# Fitting a nanobody to an acidic, loop-rich surface

How do you grip a surface that water already suits so well? Our site, on bacterial diaminobutyrate--2-oxoglutarate transaminase, is rich in carboxylates and loop backbone, and a binder must compensate each polar group it buries. Every structure and binding effect we discuss is computed, not measured.

Here is the target: MAAGLATLRFIKEQELPERARLLGERLQHRLDALADRQDCIGDVRGLGLMVGVEIVDGREQPDRLGHIPASPRLAAQIQQECLKCGLILEVGGRHSSVIRFLPPLIITEEQVDEIIDRFSEAVQAAREALSC

And here is our starting nanobody: QVQLQESGGGLVQAGGSLRLSCAASGSISDAYLAGWYRQAPGKEREFVAAIKRHGITYYADSVKGRFTISRDNAKNTVYLQMNSLKPEDTAVYYCAVTDRGFSSETYWGQGTQVTVSS

Here is the predicted structure of the unmutated complex.
């Protein structure tokens, strides 16, 4: 009982739900900016700090259903490059092409920026490795 | 839900120009991808052009250099400027918007006829 109550007070005192929203918006904004520079980044979507990034074959035109084809091979390579630099991300989604970010609730803005910097480097390395 | 209304179609001479508009009932600033498809008689619907939320564009090879897609988020409208039209561009043109979200639903307009006479 006491440990649970202290946890609830910490959550309220740190305003963790609002913090998760603001940092999640920063993470999504930074990923959106990366999507402007990298045609292999498709949709960016999230709820708080739970953010997913779709990896697509940006050289392909949209299909008959209005979607750019998924690139599970590139998503897997990006995950491997992330691991090399200490960034552990999940790959999931219907086509195994969505990279998911689940940073801890106490993450700082600087740490969000560092995560994205490492992710951006991993994307570039993965594209070079696959010549795409 | 997004409702889409195309306009700007019609009859035009080969070599002419048309500008199609697609008005959305809701904000398209959240749309992941907006674009145009066309379907000629006896053919399957084919991709024409698309624009991502942040401005990257895609064009079918058959229209590159002749067609230009753009969007005006303040007006919730997607445009297709079609120049140097050819008879083979004759088709019903459909606006399509793919929203952001876990479902990634694509919404389609009713279509507008474009006829290019020789």
């Amino acid at each position: 009982m006491a440990a649970g109550l202290a946890t609830l007070r910490f959550i309220k005192e740190q305003e963790l739900p609002e913090r998760a929203r603001l940092l999640g918006e920063r993470l999504q904004h930074r990923l959106d900016a990366l999507a402007d520079r990298q045609d292999c980044i498709g949709d960016v979507r999230g709820l708080g700090l739970m953010v997913g990034v779709e990896i697509v074959d940006g050289r392909e035109q949209p299909d008959r259903l209005g979607h750019i084809p998924a690139s599970p091979r590139l998503a897997a390579q990006i995950q491997q490059e992330c691991l090399k630099c200490g960034l552990i991300l999940e790959v999931g989604g219907r086509h195994s092409s969505v990279i998911r970010f689940l940073p801890p609730l106490i993450i700082t803005e600087e740490q969000v920026d560092e995560i994205i910097d490492r992710f951006s480097e991993a994307v570039q390395a993965a594209r070079e490795a696959l010549s795409c | 839900q997004v409702q889409l209304q195309e306009s700007g179609g019609g009859l035009v001479q080969a070599g002419g120009s048309l500008r199609l508009s697609c008005a959305a009932s809701g904000s398209i600033s959240d749309a992941y991808l907006a674009g145009w498809y066309r379907q000629a008689p006896g053919k399957e619907r084919e991709f024409v052009a698309a624009i991502k939320r942040h401005g990257i564009t895609y064009y079918a090879d058959s229209v590159k250099g002749r067609f230009t897609i753009s969007r005006d988020n303040a007006k919730n409208t997607v445009y297709l400027q079609m120049n140097s039209l050819k008879p083979e561009d004759t088709a019903v043109y459909y606006c399509a918007v793919t929203d952001r979200g876990f479902s990634s639903e694509t919404y389609w307009g009713q279509g507008t006829q474009v006829t290019v006479s020789s």

Numbering runs sequentially along each chain, without an antibody scheme. In each round, a script makes replacements in the best design so far, the incumbent.

## 1. p.Arg100Val

We begin in CDR3, where Arg100 forms a salt bridge with target Asp43 and hydrogen-bonds to the Val44 backbone. Against the incumbent, p.Arg100Val is predicted to make a poorer binder. No reliable pose emerges, but a branched hydrocarbon plausibly sits badly beside a carboxylate.

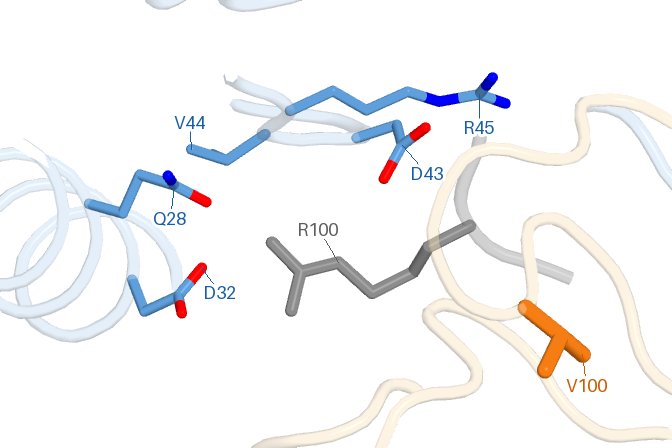
Here is p.Arg100Val, with the old side chain gray, the new one orange, and target residues including Asp43 and Val44 blue. Here and below, any dashes link polar atoms that lie close in one sampled model; the text goes by what most predictions agree on, which may be fewer bonds.

## 2. p.Leu33Asp/p.Phe102Leu

Leu33 in CDR1 rests against target Pro62, while Phe102 in CDR3 grazes target Arg45. Following both replacements, the modelled complex shows impaired binding. Its geometry is uncertain. Burying a charge against proline may be costly, but we cannot separate the two changes.

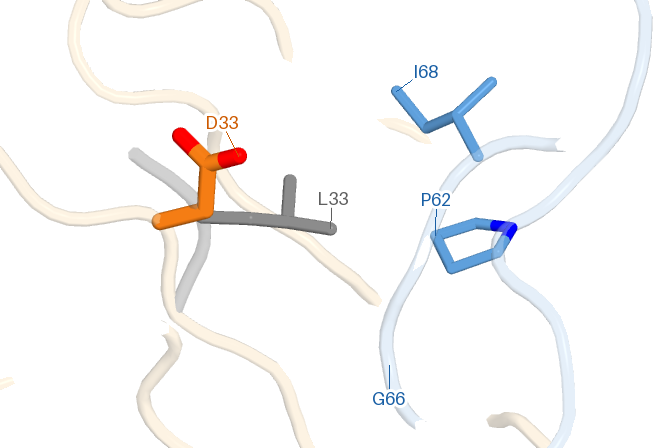
We see p.Leu33Asp laid onto the earlier pose, with target Pro62, Gly66 and Ile68.

## 3. p.Thr106Phe

Thr106 in CDR3 hydrogen-bonds to the backbone of target Leu65. The p.Thr106Phe form is predicted to perform worse than the incumbent. Its contacts are unresolved, though phenylalanine lacks the hydroxyl and may crowd the loop.

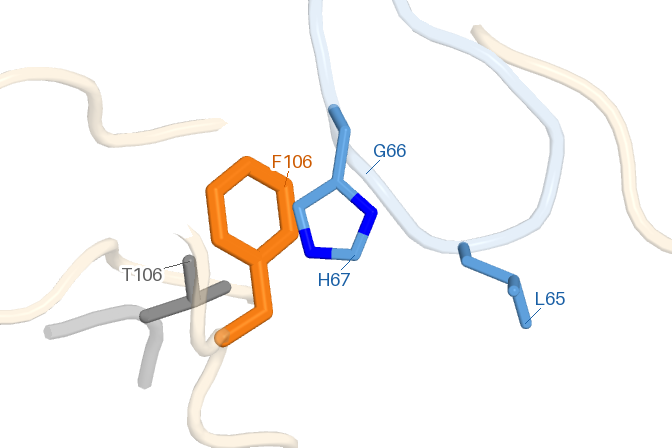
This is p.Thr106Phe beside target Leu65, Gly66 and His67.

## 4. p.Leu33Phe

Back to binder Leu33, which leans on target Pro62. The p.Leu33Phe variant is expected to be less able to bind. We cannot place it confidently, but since both side chains are hydrophobic, size or shape probably matters here.

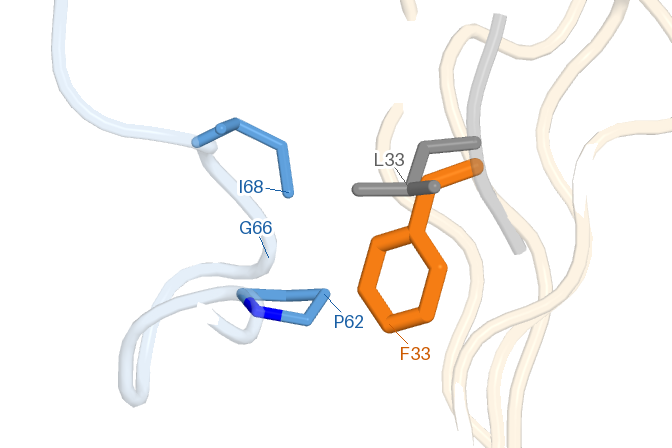
Target Pro62, Gly66 and Ile68 accompany p.Leu33Phe.

## 5. p.Thr98Glu

Thr98 in CDR3 hydrogen-bonds to the backbone of target Gly66. We assess p.Thr98Glu, and its computed binding is weaker than the incumbent's. Without a dependable pose, we can only suspect that glutamate is too long, or unwelcome near backbone carbonyls.

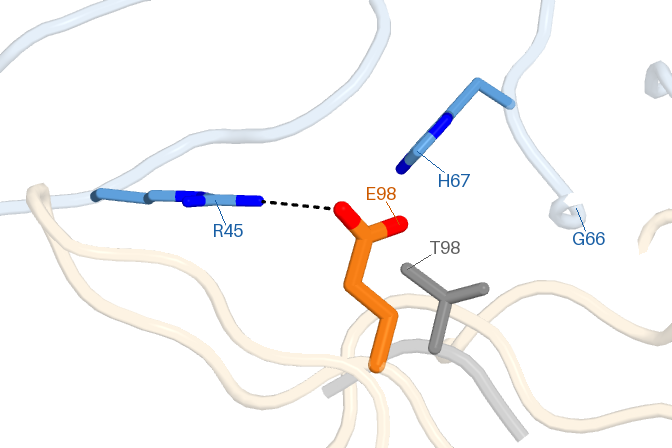
Here p.Thr98Glu appears with target Arg45, Gly66 and His67.

## 6. p.Thr106Glu

Now glutamate replaces binder Thr106, the partner of the target's Leu65 backbone. For predicted binding, p.Thr106Glu is detrimental. The new arrangement is unclear, but with both a ring and an acid faring worse, this spot seems to prefer a small hydroxyl side chain.

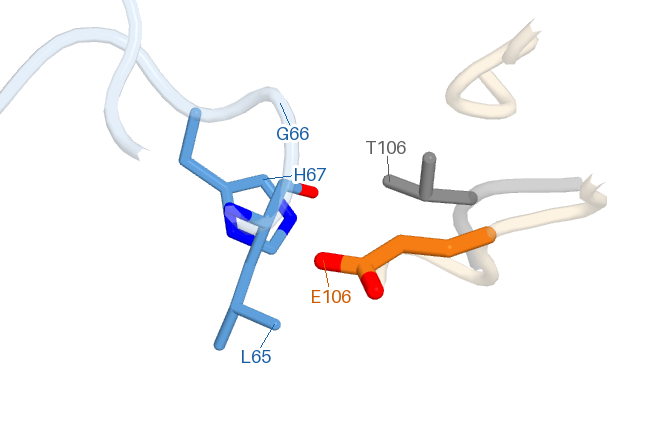
We see p.Thr106Glu with target Leu65, Gly66 and His67.

## 7. p.Tyr58Arg

Tyr58 in CDR2 lies against target Pro62 and Ile68. Relative to the incumbent, still our starting design, p.Tyr58Arg is predicted to give a poorer binder. We get no trustworthy structure, though a ring probably covers these nonpolar residues better than arginine can.

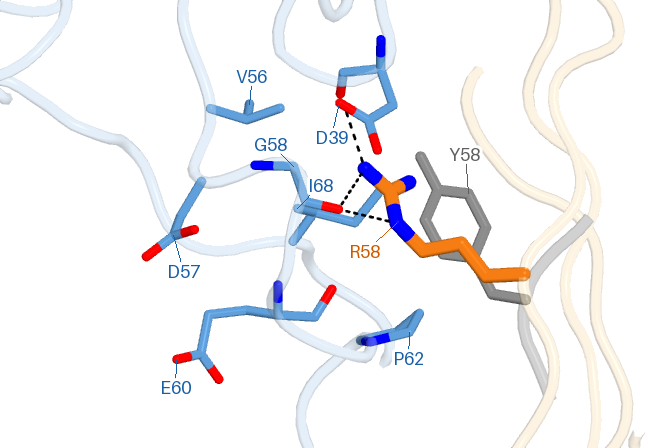
This view shows p.Tyr58Arg with target Asp39, Glu60, Pro62 and Ile68.

## 8. p.Lys52Arg

Lys52 in CDR2 donates a hydrogen bond to the backbone of target Ile41. Following p.Lys52Arg, the modelled complex shows greatly improved binding, and this becomes the incumbent.

Arg52 bonds to the backbones of target Asp39 and Ile41 while resting on Ile68. The charge is unchanged, so the likely advantage is geometry: the flat guanidinium spreads its donors widely enough to bridge carbonyls. Elsewhere, binder Tyr32 reaches target Ile68, binder Tyr37 bonds to the target's Gly66 backbone, and binder Tyr58 meets target Glu60.

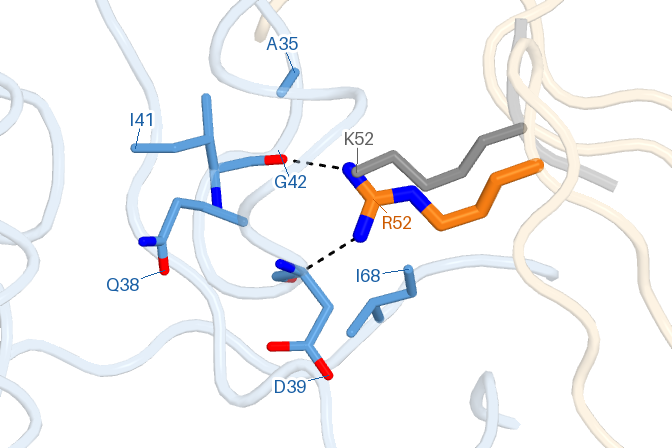
Here is p.Lys52Arg among target Asp39, Ile41 and Ile68.

## 9. p.Arg52Gly

Glycine now replaces that arginine, which links target Asp39, Ile41 and Ile68. The p.Arg52Gly form is predicted to perform worse than the incumbent. Gly52 makes no lasting contact, and binder His54 loses its hydrogen bond to target Asp36. Binder Leu33 picks up target Ile68, apparently too little to replace the missing anchor.

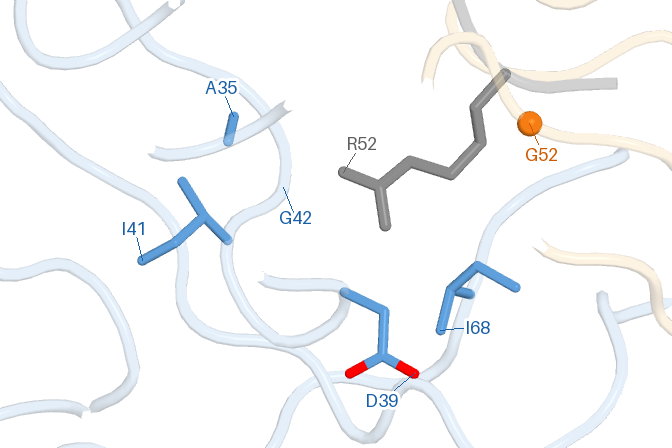
Target Asp39, Ile41 and Ile68 are drawn around p.Arg52Gly.

## 10. p.His54Asn/p.Ser104Asp

His54 in CDR2 touches and hydrogen-bonds to target Asp36, on a helix; Ser104 in CDR3 only brushes target His67. The double variant is expected to be about as able to bind as the incumbent, which stays.

Asn54 remains against target Asp36, bonding to its backbone. Asp104 bonds through its own backbone to target His67 and pairs with Arg45, but also sits near negatively charged Asp43. Binder Arg53 gains a salt bridge to target Asp36, while binder Arg100 and Phe102 lose contacts. Gains and costs may simply cancel.

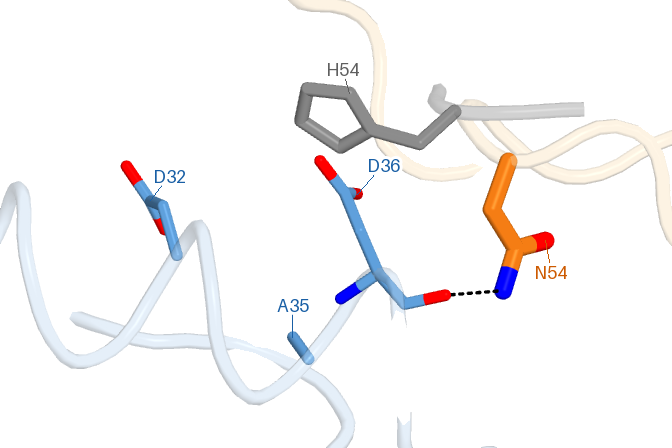
This is p.His54Asn beside target Asp32, Ala35 and Asp36.

## 11. p.Tyr58Arg

This replacement returns with binder Arg52 in place. Binder Tyr58 now bonds to the target's Gly58 backbone and lies against Glu60, Pro62 and Ile68. The variant's computed binding is weaker than the incumbent's.

Arg58 keeps the backbone bond and adds a salt bridge to target Asp39, but the ring's packing disappears, as does binder Tyr37's bond to target Gly66. An ion pair apparently does not repay that loss.

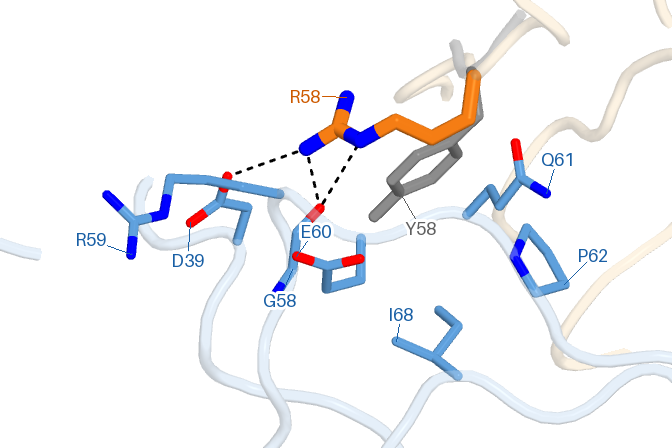
We see p.Tyr58Arg with target Asp39, Gly58, Pro62 and Ile68.

## 12. p.Glu105Asp

Glu105 in CDR3 has no persistent target contact, and aspartate shortens it by a methylene. For predicted binding, p.Glu105Asp is beneficial, so we carry it forward.

Asp105 has no steady partner either. Binder Arg100 trades a salt bridge with target Asp32 for packing against Arg45, and binder Phe102's backbone bonds to target Glu54. Perhaps the loop settles differently; direct contacts do not explain the gain.

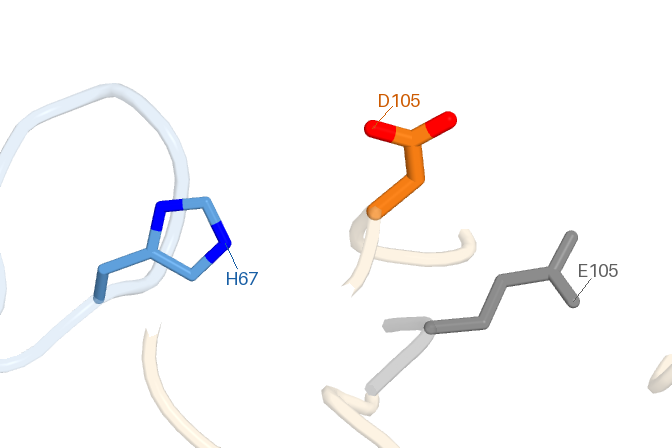
Here p.Glu105Asp appears with target His67.

## 13. p.Ser103Phe

Ser103 in CDR3 hydrogen-bonds to target Arg45. Against the incumbent, p.Ser103Phe is predicted to leave a poorer binder. The ring finds target Arg94 and His95, but the serine's bond goes, along with the contacts that binder Arg100 and Phe102 have just gained. Its bulk may pull CDR3 away from the target's strands.

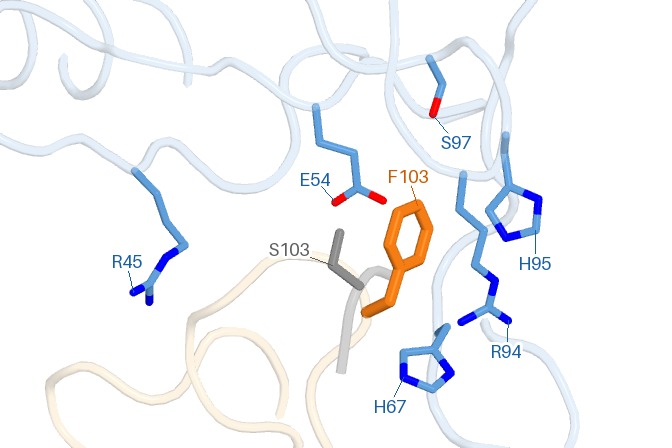
This view shows p.Ser103Phe with target Arg45, Glu54, Arg94 and His95.

## 14. p.Arg100Gly

Binder Arg100 currently pairs with target Asp43 and lies along Arg45. Following p.Arg100Gly, the modelled complex shows essentially unchanged binding, and we keep the incumbent.

Gly100 hardly reaches the target. However, binder Arg53 takes up a salt bridge with target Asp43, and the backbones of binder Gly101 and Ser103 bond to target Glu54. Glycine may allow compensation that valine hinders, although those variants come from different incumbents.

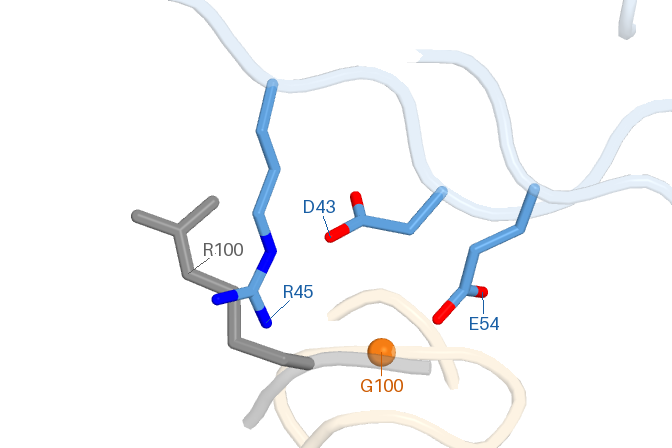
Target Asp43, Arg45 and Glu54 accompany p.Arg100Gly.

## 15. p.Asp99Leu/p.Arg100Ser

In CDR3, Asp99 has no stable target partner, while Arg100 still engages target Asp43 and Arg45. The p.Asp99Leu/p.Arg100Ser form is predicted to perform better than the incumbent, and succeeds it.

Ser100 hydrogen-bonds to target Asp43; Leu99 makes no lasting contact. Binder Tyr32 gains packing against target Glu54 and His67 and a bond to the Ile68 backbone, though binder His54 and Phe102 lose hydrogen bonds. Serine may satisfy the carboxylate with less bulk, and removing Asp99 may ease repulsion from an acidic surface. Neither replacement can take the credit alone.

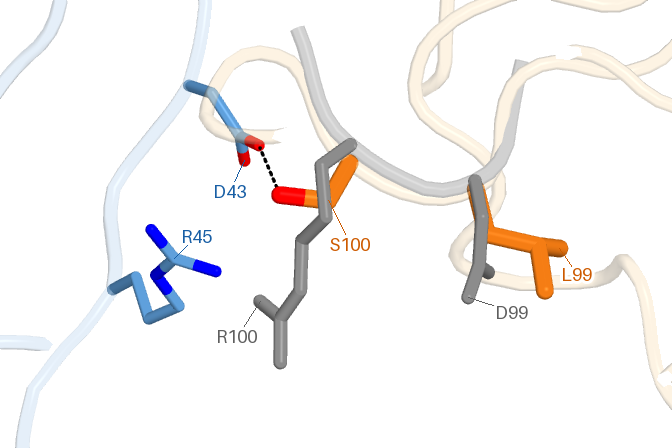
Here is p.Asp99Leu/p.Arg100Ser with target Asp43 and Arg45.

## 16. p.Arg52Val

Binder Arg52 still bridges the target's Asp39 and Ile41 backbones and touches Ile68. The p.Arg52Val variant is expected to be less able to bind than the incumbent.

Val52 merely skims target Ile68, and binder Tyr32 lets go of target Glu54 and His67. Target Arg45 gains bonds to the binder's backbone but has positively charged binder Arg53 nearby. As with glycine, losing the side chain's donors is the likely cost.

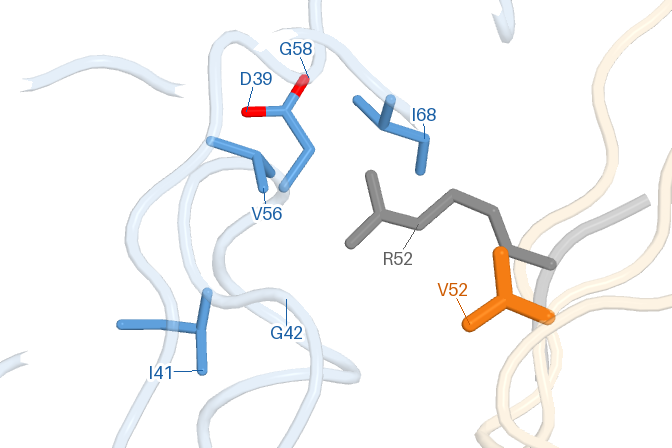
We see p.Arg52Val among target Asp39, Ile41 and Ile68.

## What this target wants

Our best design comes from round 15, carries p.Lys52Arg/p.Asp99Leu/p.Arg100Ser/p.Glu105Asp, and is predicted to bind far better than the start.

Its sequence is: QVQLQESGGGLVQAGGSLRLSCAASGSISDAYLAGWYRQAPGKEREFVAAIRRHGITYYADSVKGRFTISRDNAKNTVYLQMNSLKPEDTAVYYCAVTLSGFSSDTYWGQGTQVTVSS

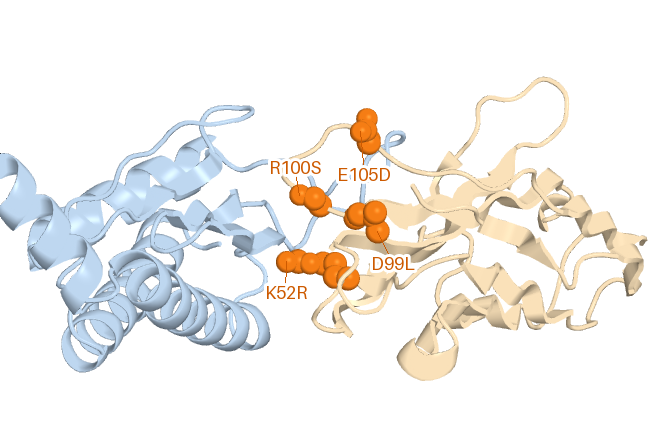
The whole complex shows the target pale blue, the binder pale orange, and side chains changed from the start as orange spheres.

The predictions favor a binder that holds the target's backbone, using arginine at 52 and threonines at 98 and 106. Around target Pro62, they favor leucine at 33 and tyrosine at 58. Binder Tyr32, Tyr37, Phe47 and Phe102 supply further aromatic packing, and Arg53 pairs with target acids, though none of these is varied alone. In CDR3, the preference is for serine at 103, aspartate at 105, and serine at 100 together with leucine at 99.

They disfavor removing the donors at 52, acids at 98 or 106, phenylalanine at 33, 103 or 106, valine at 100, and arginine at 58. Acidic as this surface is, predicted binding appears to depend more on well-placed donors and close fit than on added positive charge.